Target: a bacterial KH domain-containing protein

Target sequence: MESETNLDLTGDIRSLIEPLVSKPEAVLIRRMDKPEHLGRKEQNYLILCEKDDLGKLIGRHGVISDSLRTILNVSVKNMRKKVHLRFESFEEFNGSK

Starting nanobody (VHH), numbered sequentially along the chain: QVQLQESGGGLVQPGGSLRLSCAASGRSSSAYTDGWFRQAPGKGREFVASIISIVGIVDYTDSVKGRFTISRDNAKNTMYLQMNNLKPEDTATYYCARLDRPSSSTSPEVYQHWGQGTQVTVSS

A model of the two together, with the target as the first chain:
């Protein structure tokens, strides 16, 4: 069986996001896929940040977040992977539990 | 700059329990990660447990899951590691550490602030 690379885009996502926010030290990026599912096509990441930075990452009409998704998905096209990004503030994350 | 001080180590028989404390003083970011690491003689520091402050997400190394519980008392600015059902292989110097950002990393190299360590010995 051909082995899937243990793709981990956390560092790449951080490098794209940190210049866009006012508190880069308060950004958490979590891989949401279960360990047994890491070989699947779909790669899911949750980005948590402070509320004031959330709007900067989404942008008007979602234009910033869509651009981030496009850049990352171009980078993994040859691996036949699809990257999904979800953005939340820490307040949203704590409130939805 | 944050300063960390561990306490609560000691000698305990197999199957026993200990609670380690890590008192923090000084100022840190609003979102940080506290961790416990341990070092047995002749080995490097290994990850034991972590807690991300602002969201309460915890992580544990496999060998301690179900036996150890990390927690935090914000009023006392103190982190704890409750260690139950202790085994001889848990014998080590235990260190608390803090990283001034939220992170899921288990690598000791990313942690910025360290305590001096407290000895835990599990022996009959």

All structures and effects on binding described here are computational predictions of the interface, not measurements.

## Trial 1: Positions 57 and 103

What does I57->L/S103->T, a pair of conservative replacements in the binder's CDR2 and CDR3, do?

Result: The variant scores below the parent sequence, here the starting nanobody. Binder I57 originally rests against target R30 and F93, while S103 only grazes target L28. The variant has no reliable pose, so its contacts cannot explain the loss.

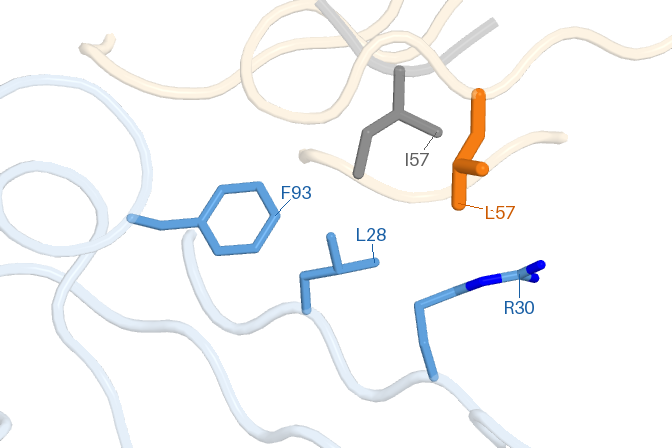
I57->L near target L28, R30 and F93, with the old side chain gray, the new one orange and target residues blue. Throughout, dashed lines are the polar contacts of just the one model drawn; the text counts only contacts that most of the models share.

## Trial 2: Positions 54 and 55

What happens when I54->V/V55->S shrinks two neighboring CDR2 side chains?

Result: Predicted binding is much weaker. In the parent sequence both residues lie against target F90, and V55 also meets target F93. The model cannot place the variant with confidence, plausibly because less nonpolar surface is left to cover these aromatic rings.

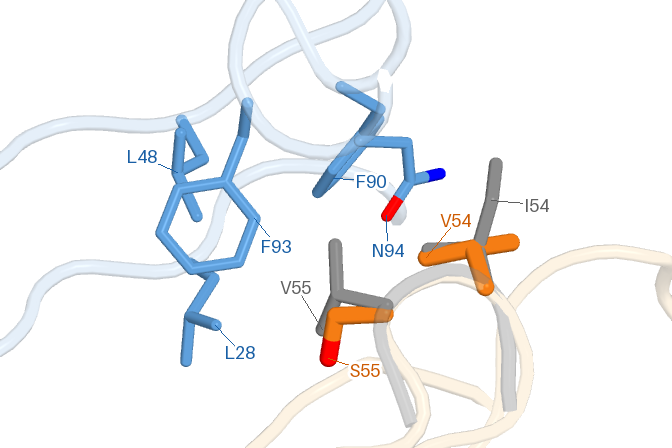
I54->V/V55->S overlaid on the parent sequence's pose, near target F90, F93 and N94.

## Trial 3: Positions 57 and 101

How does I57->E/R101->Y fare, adding an acid to CDR2 and removing a positive charge from CDR3?

Result: This design is less likely to bind, by the model, and its pose is uncertain. Binder R101 lies against target E25 but near the like charge of target R14. Tyrosine could ease that repulsion, and binder E57 could pair with target R30, but any such gain appears outweighed, perhaps by losing I57's contact with target F93.

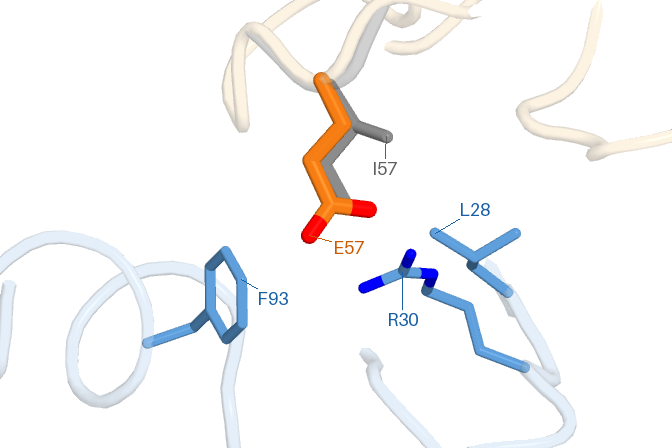
I57->E overlaid on the parent sequence's pose, beside target L28, R30 and F93.

## Trial 4: Positions 31 and 55

What follows from A31->W/V55->E, which puts a large ring in CDR1 and an acid in CDR2?

Result: The pair is predicted to be strongly deleterious, with no dependable pose. Binder A31 has no stable contact to lose, whereas V55 sits on target F90 and F93. Burying a charge there is probably costly, though the tryptophan may contribute.

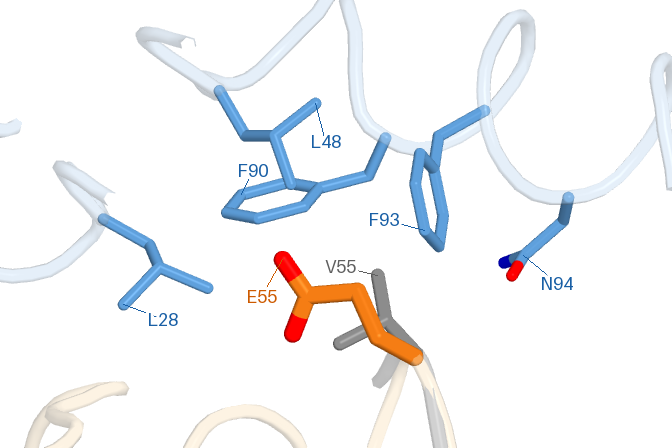
V55->E superimposed on the parent sequence's pose, near target L48, F90 and F93.

## Trial 5: Positions 56 and 99

What is the effect of G56->N/L99->A, adding a polar side chain in CDR2 and trimming a nonpolar one in CDR3?

Result: Predicted binding is stronger, and this variant becomes the parent sequence. Neither original residue touches the target consistently; now N56 brushes target N94, and A99 still has no stable contact. Elsewhere, target R30 gains a salt bridge from binder D59 and a hydrogen bond from binder S104. The benefit may be indirect, through loop shape, and cannot be assigned to either replacement alone.

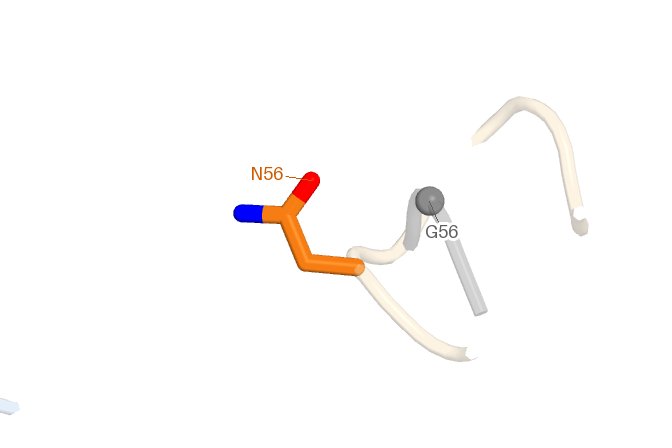
G56->N, with no target residue close enough to be drawn.

## Trial 6: Positions 54 and 103

How does the new parent sequence respond to I54->L/S103->G, in CDR2 and CDR3?

Result: The variant scores far below it and has no clear binding mode. Binder I54 contacts target F90 and makes a backbone hydrogen bond to target N94. Leucine is equally large but branches differently, which may spoil the fit, while glycine may loosen CDR3.

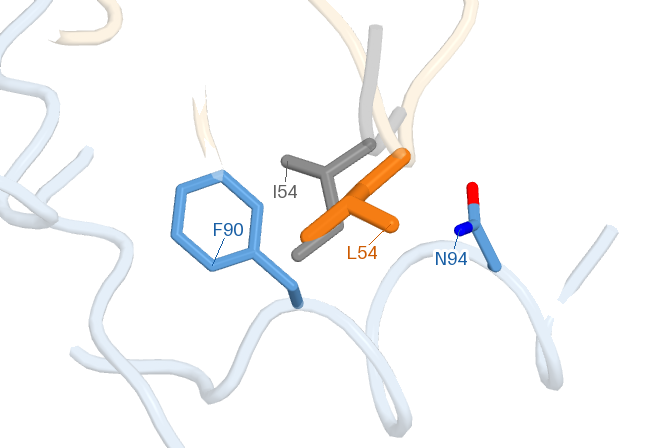
I54->L beside target F90 and N94.

## Trial 7: Positions 55 and 102

What comes of V55->L/P102->V, which keeps a CDR2 site and a CDR3 site nonpolar but changes their shapes?

Result: The pair is predicted to be about neutral and is not carried forward. Binder V102 keeps proline's contacts with target A26 and L28, adds V27, and forms a backbone-to-backbone hydrogen bond with E25. Binder A31 also settles against target E25 and A26.

However, where V55 meets target L48, F90 and F93, L55 retains only F90, and the links from binder D59 and S104 to target R30 disappear. Gains and losses may cancel.

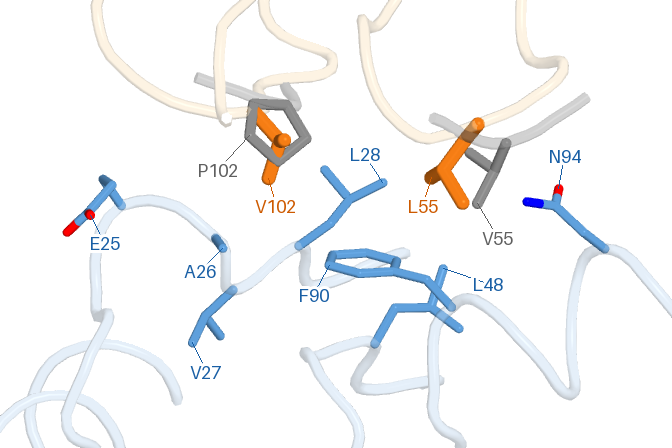
V55->L/P102->V with target E25, A26, V27, L28 and F90.

## Trial 8: Positions 55 and 101

What does V55->M/R101->K do, lengthening a CDR2 side chain and exchanging one CDR3 base for another?

Result: It is predicted to weaken binding greatly. In the parent sequence, R101 forms a salt bridge with target E18 and a hydrogen bond to the backbone of target P24. Lysine may not reproduce that geometry, and flexible methionine may fit valine's site poorly, but there is no trustworthy pose to check.

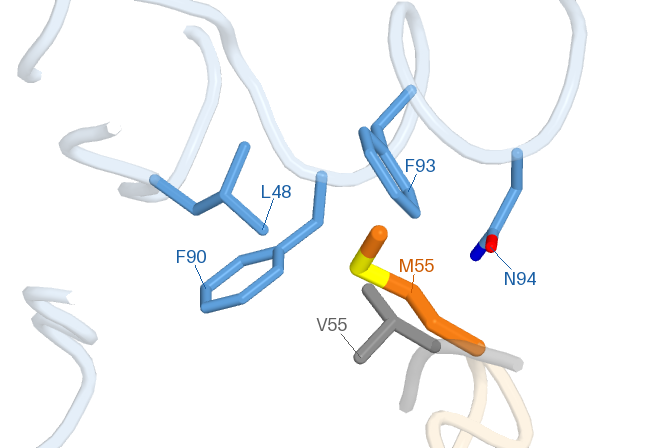
V55->M overlaid on the parent sequence's pose, near target L48, F90 and F93.

## Trial 9: Positions 59 and 102

How does D59->Y/P102->I fare, with an aromatic ring in CDR2 and a branched side chain in CDR3?

Result: It scores below the parent sequence. Tyrosine cannot form D59's salt bridge with target R30, although trial 7 loses that bridge at no net cost. With the variant's placement uncertain, it is unclear whether isoleucine preserves proline's contacts with target A26 and L28.

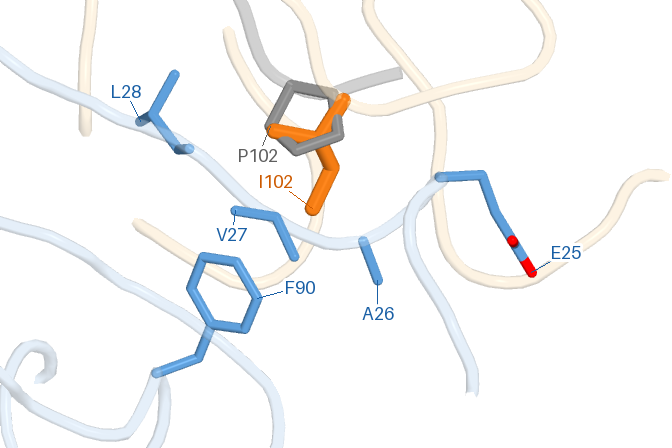
P102->I near target E25, A26, L28 and F90.

## Trial 10: Positions 54 and 55

What happens when I54->T/V55->F sets a small polar residue beside an aromatic one in CDR2?

Result: By the model, binding is far less likely, and no convincing pose emerges. Threonine offers target F90 less nonpolar surface than isoleucine does. Phenylalanine could in principle stack with the target's rings, but may be too bulky for valine's place.

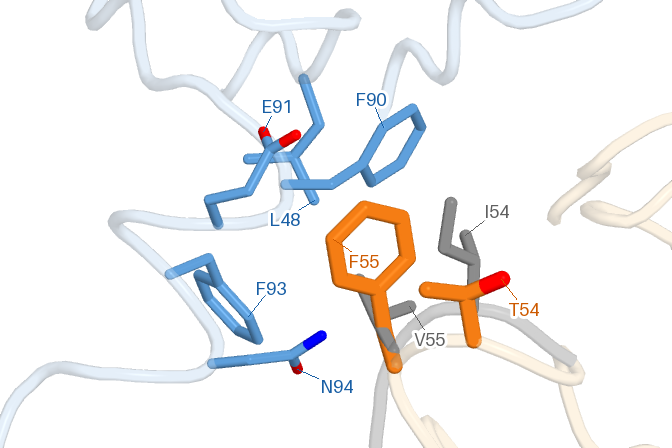
I54->T/V55->F superimposed on the parent sequence's pose, near target L48, F90 and F93.

## Trial 11: Positions 55 and 101

What is the effect of V55->Y/R101->W, placing aromatic residues in both CDR2 and CDR3?

Result: Predicted binding is much weaker, and the new contacts cannot be read reliably. Tryptophan lacks the charge that pairs binder R101 with target E18, and tyrosine may crowd target L48, F90 and F93, where valine fits.

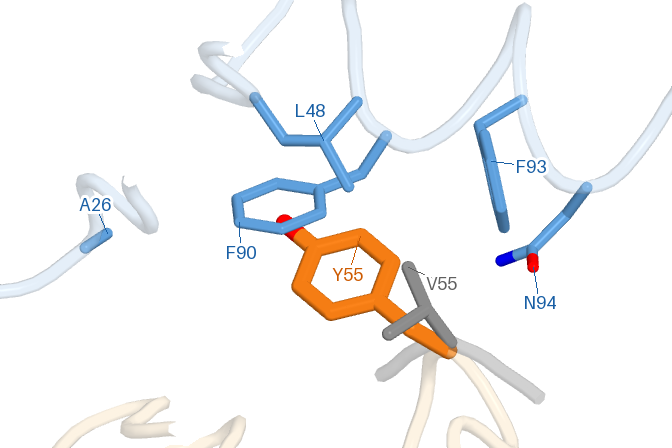
V55->Y overlaid on the parent sequence's pose, beside target L48, F90 and F93.

## Trial 12: Positions 54 and 59

What do two new valines in CDR2, I54->V/D59->V, change?

Result: The design scores far below the parent sequence and lacks a settled pose. It shortens the side chain resting on target F90 and removes the acid paired with target R30. Trial 2 shares I54->V and a large loss, suggesting that isoleucine's extra carbon matters, though neither trial isolates it.

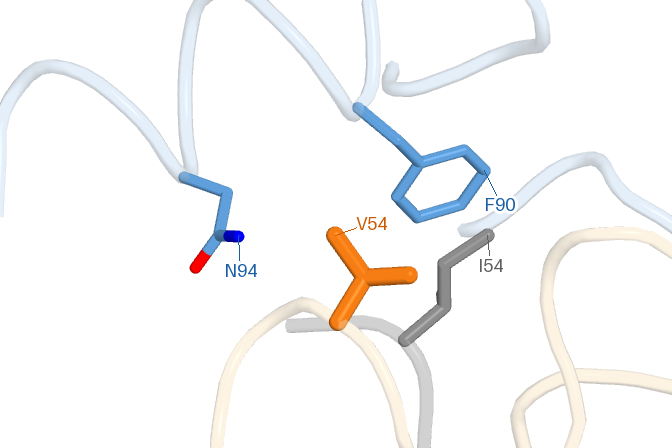
I54->V next to target F90 and N94.

## Trial 13: Positions 55 and 56

How do adjacent rings in CDR2, V55->Y/N56->H, affect the design?

Result: They are predicted to be strongly deleterious, leaving the binder's position uncertain. Binder N56 only skims target N94, whereas V55 sits within the target's nonpolar patch. Tyrosine, shared with trial 11, is the likelier cause, but histidine cannot be excluded.

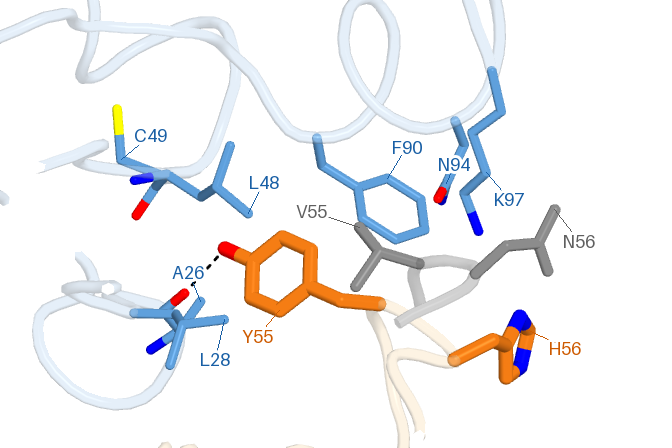
V55->Y/N56->H near target L48, F90, N94 and K97.

## Trial 14: Positions 30 and 57

What follows from S30->Y/I57->K, enlarging a CDR1 residue and adding a positive charge to CDR2?

Result: The variant is much less likely to bind, by the model, which finds no reliable arrangement. Binder S30 has only a glancing contact with target E50, while I57 lies on target R30 and F93. Lysine may both repel that arginine and cover the ring less well.

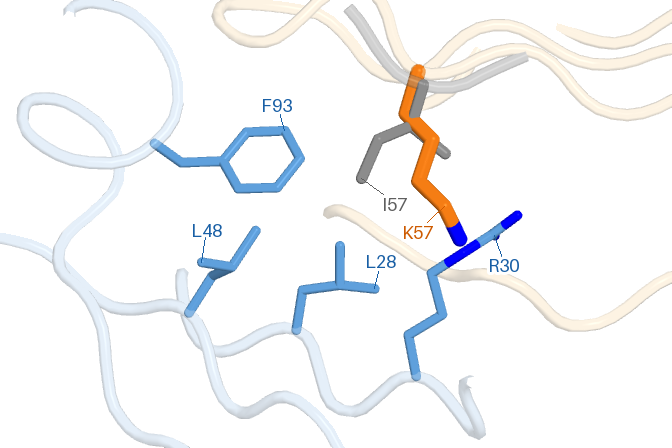
I57->K superimposed on the parent sequence's pose, near target R30 and F93.

## Trial 15: Positions 55 and 56

What does V55->W/N56->G do, putting tryptophan in CDR2 and restoring the glycine beside it?

Result: It is predicted to weaken binding sharply, and the complex is poorly defined. Tryptophan probably overfills valine's space against target L48, F90 and F93. The glycine also undoes part of trial 5, which may add to the loss.

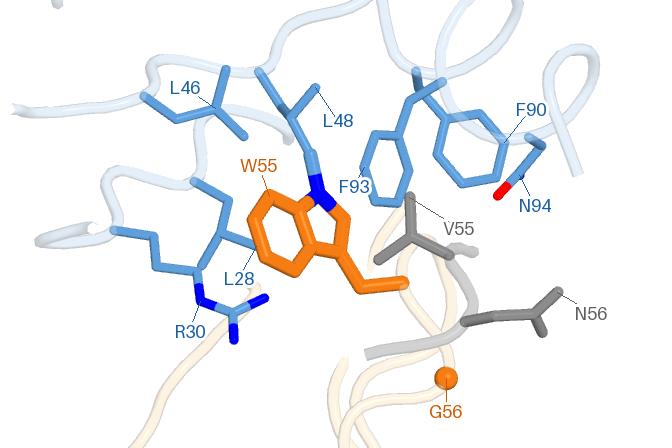
V55->W/N56->G with target L28, L48, F90 and F93.

## Trial 16: Positions 58 and 102

How does V58->T/P102->L fare, adding a hydroxyl in CDR2 and exchanging a CDR3 proline for leucine?

Result: It scores far above the parent sequence and takes its place. Binder L102 keeps the contacts with target A26 and L28, reaches F90, and makes a backbone-to-backbone hydrogen bond with E25. Unlike proline, leucine has a backbone NH to donate. Binder A31 gains contact with target E25 and A26. Meanwhile T58 gives up valine's faint contact with target R30, and binder D59 and S104 lose their bonds to it.

V102 makes the backbone bond too in trial 7, so leucine's reach to target F90 may be the difference, although the accompanying replacements also differ.

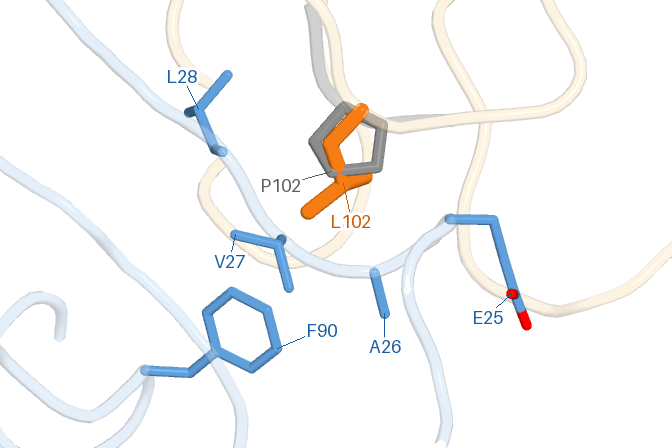
P102->L among target E25, A26, L28 and F90.

## Trial 17: Positions 102 and 104

What happens when L102->W/S104->T enlarges two CDR3 side chains?

Result: Predicted binding is much weaker. Binder W102 retains leucine's contacts and adds target V27 and L48. T104 rests on target L28, where serine only brushes L28, I29 and R30. These contacts do not explain the loss; strain from fitting the large ring is one possibility.

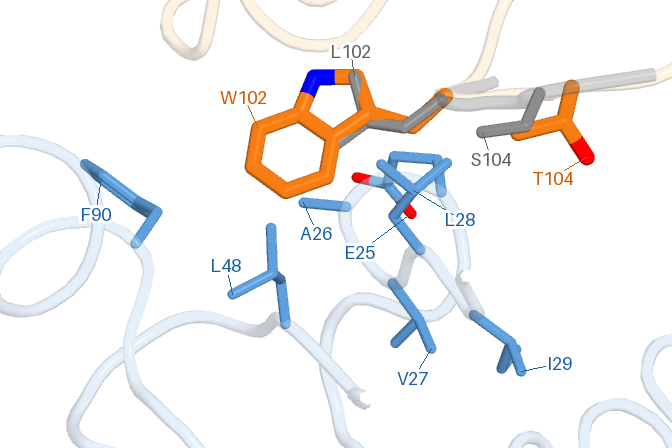
L102->W/S104->T near target V27, L28, L48 and F90.

## Trial 18: Positions 54 and 101

What is the effect of I54->D/R101->K, with an acid in CDR2 and a shorter base in CDR3?

Result: The pair scores far below the parent sequence. Binder D54 keeps the backbone hydrogen bond to target N94 but loses the packing against F90. Binder K101 still meets target E25 and stays near the positive charge of R14, but no longer packs against it. Either lost contact could account for the drop.

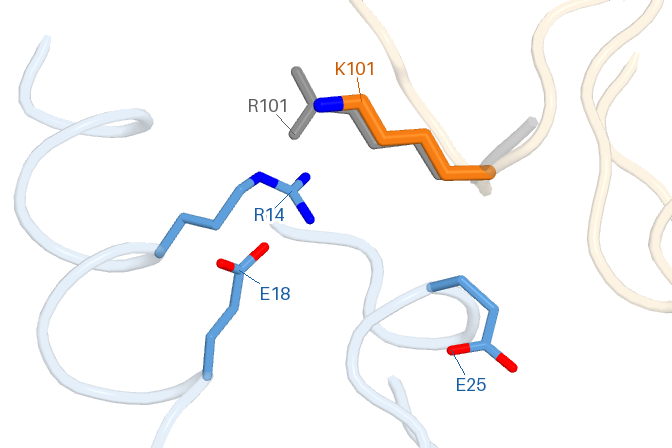
R101->K beside target R14, E18 and E25.

## What this target wants from a binder

The best design comes from trial 16 and carries G56->N/V58->T/L99->A/P102->L. It scores far above the starting nanobody, and its interface is predicted with confidence.

Final sequence: QVQLQESGGGLVQPGGSLRLSCAASGRSSSAYTDGWFRQAPGKGREFVASIISIVNITDYTDSVKGRFTISRDNAKNTMYLQMNNLKPEDTATYYCARADRLSSSTSPEVYQHWGQGTQVTVSS

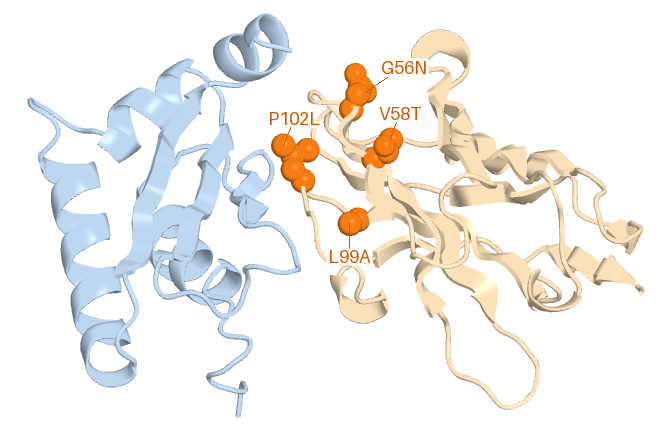
The final complex, with the target pale blue, the binder pale orange and side chains that differ from the start as orange spheres.

In CDR2, the predictions favor branched nonpolar side chains: I52 on target L28, I54 on target F90, V55 on target F90 and F93, and I57 on target R30 and F93. Backbone hydrogen bonds from binder I54 and V55 to target N94 and K97, respectively, complete this patch.

In CDR3, they favor leucine at 102, which spans target A26, L28 and F90 while its backbone bonds to E25. Arginine remains the preferred residue at binder position 101 despite nearby target R14, and the small A31 of CDR1 fits against target E25 and A26. Binder N56, T58 and A99 accompany the gains with little direct contact, and a salt bridge to target R30 appears dispensable.

The predictions disfavor designs with aromatic residues, polar residues or methionine at binder position 55, smaller or differently branched residues at 54, charges at 57, or tryptophan at 102. Because every trial pairs two replacements, these preferences are inferences, but together they point to well-fitted aliphatic side chains over added bulk.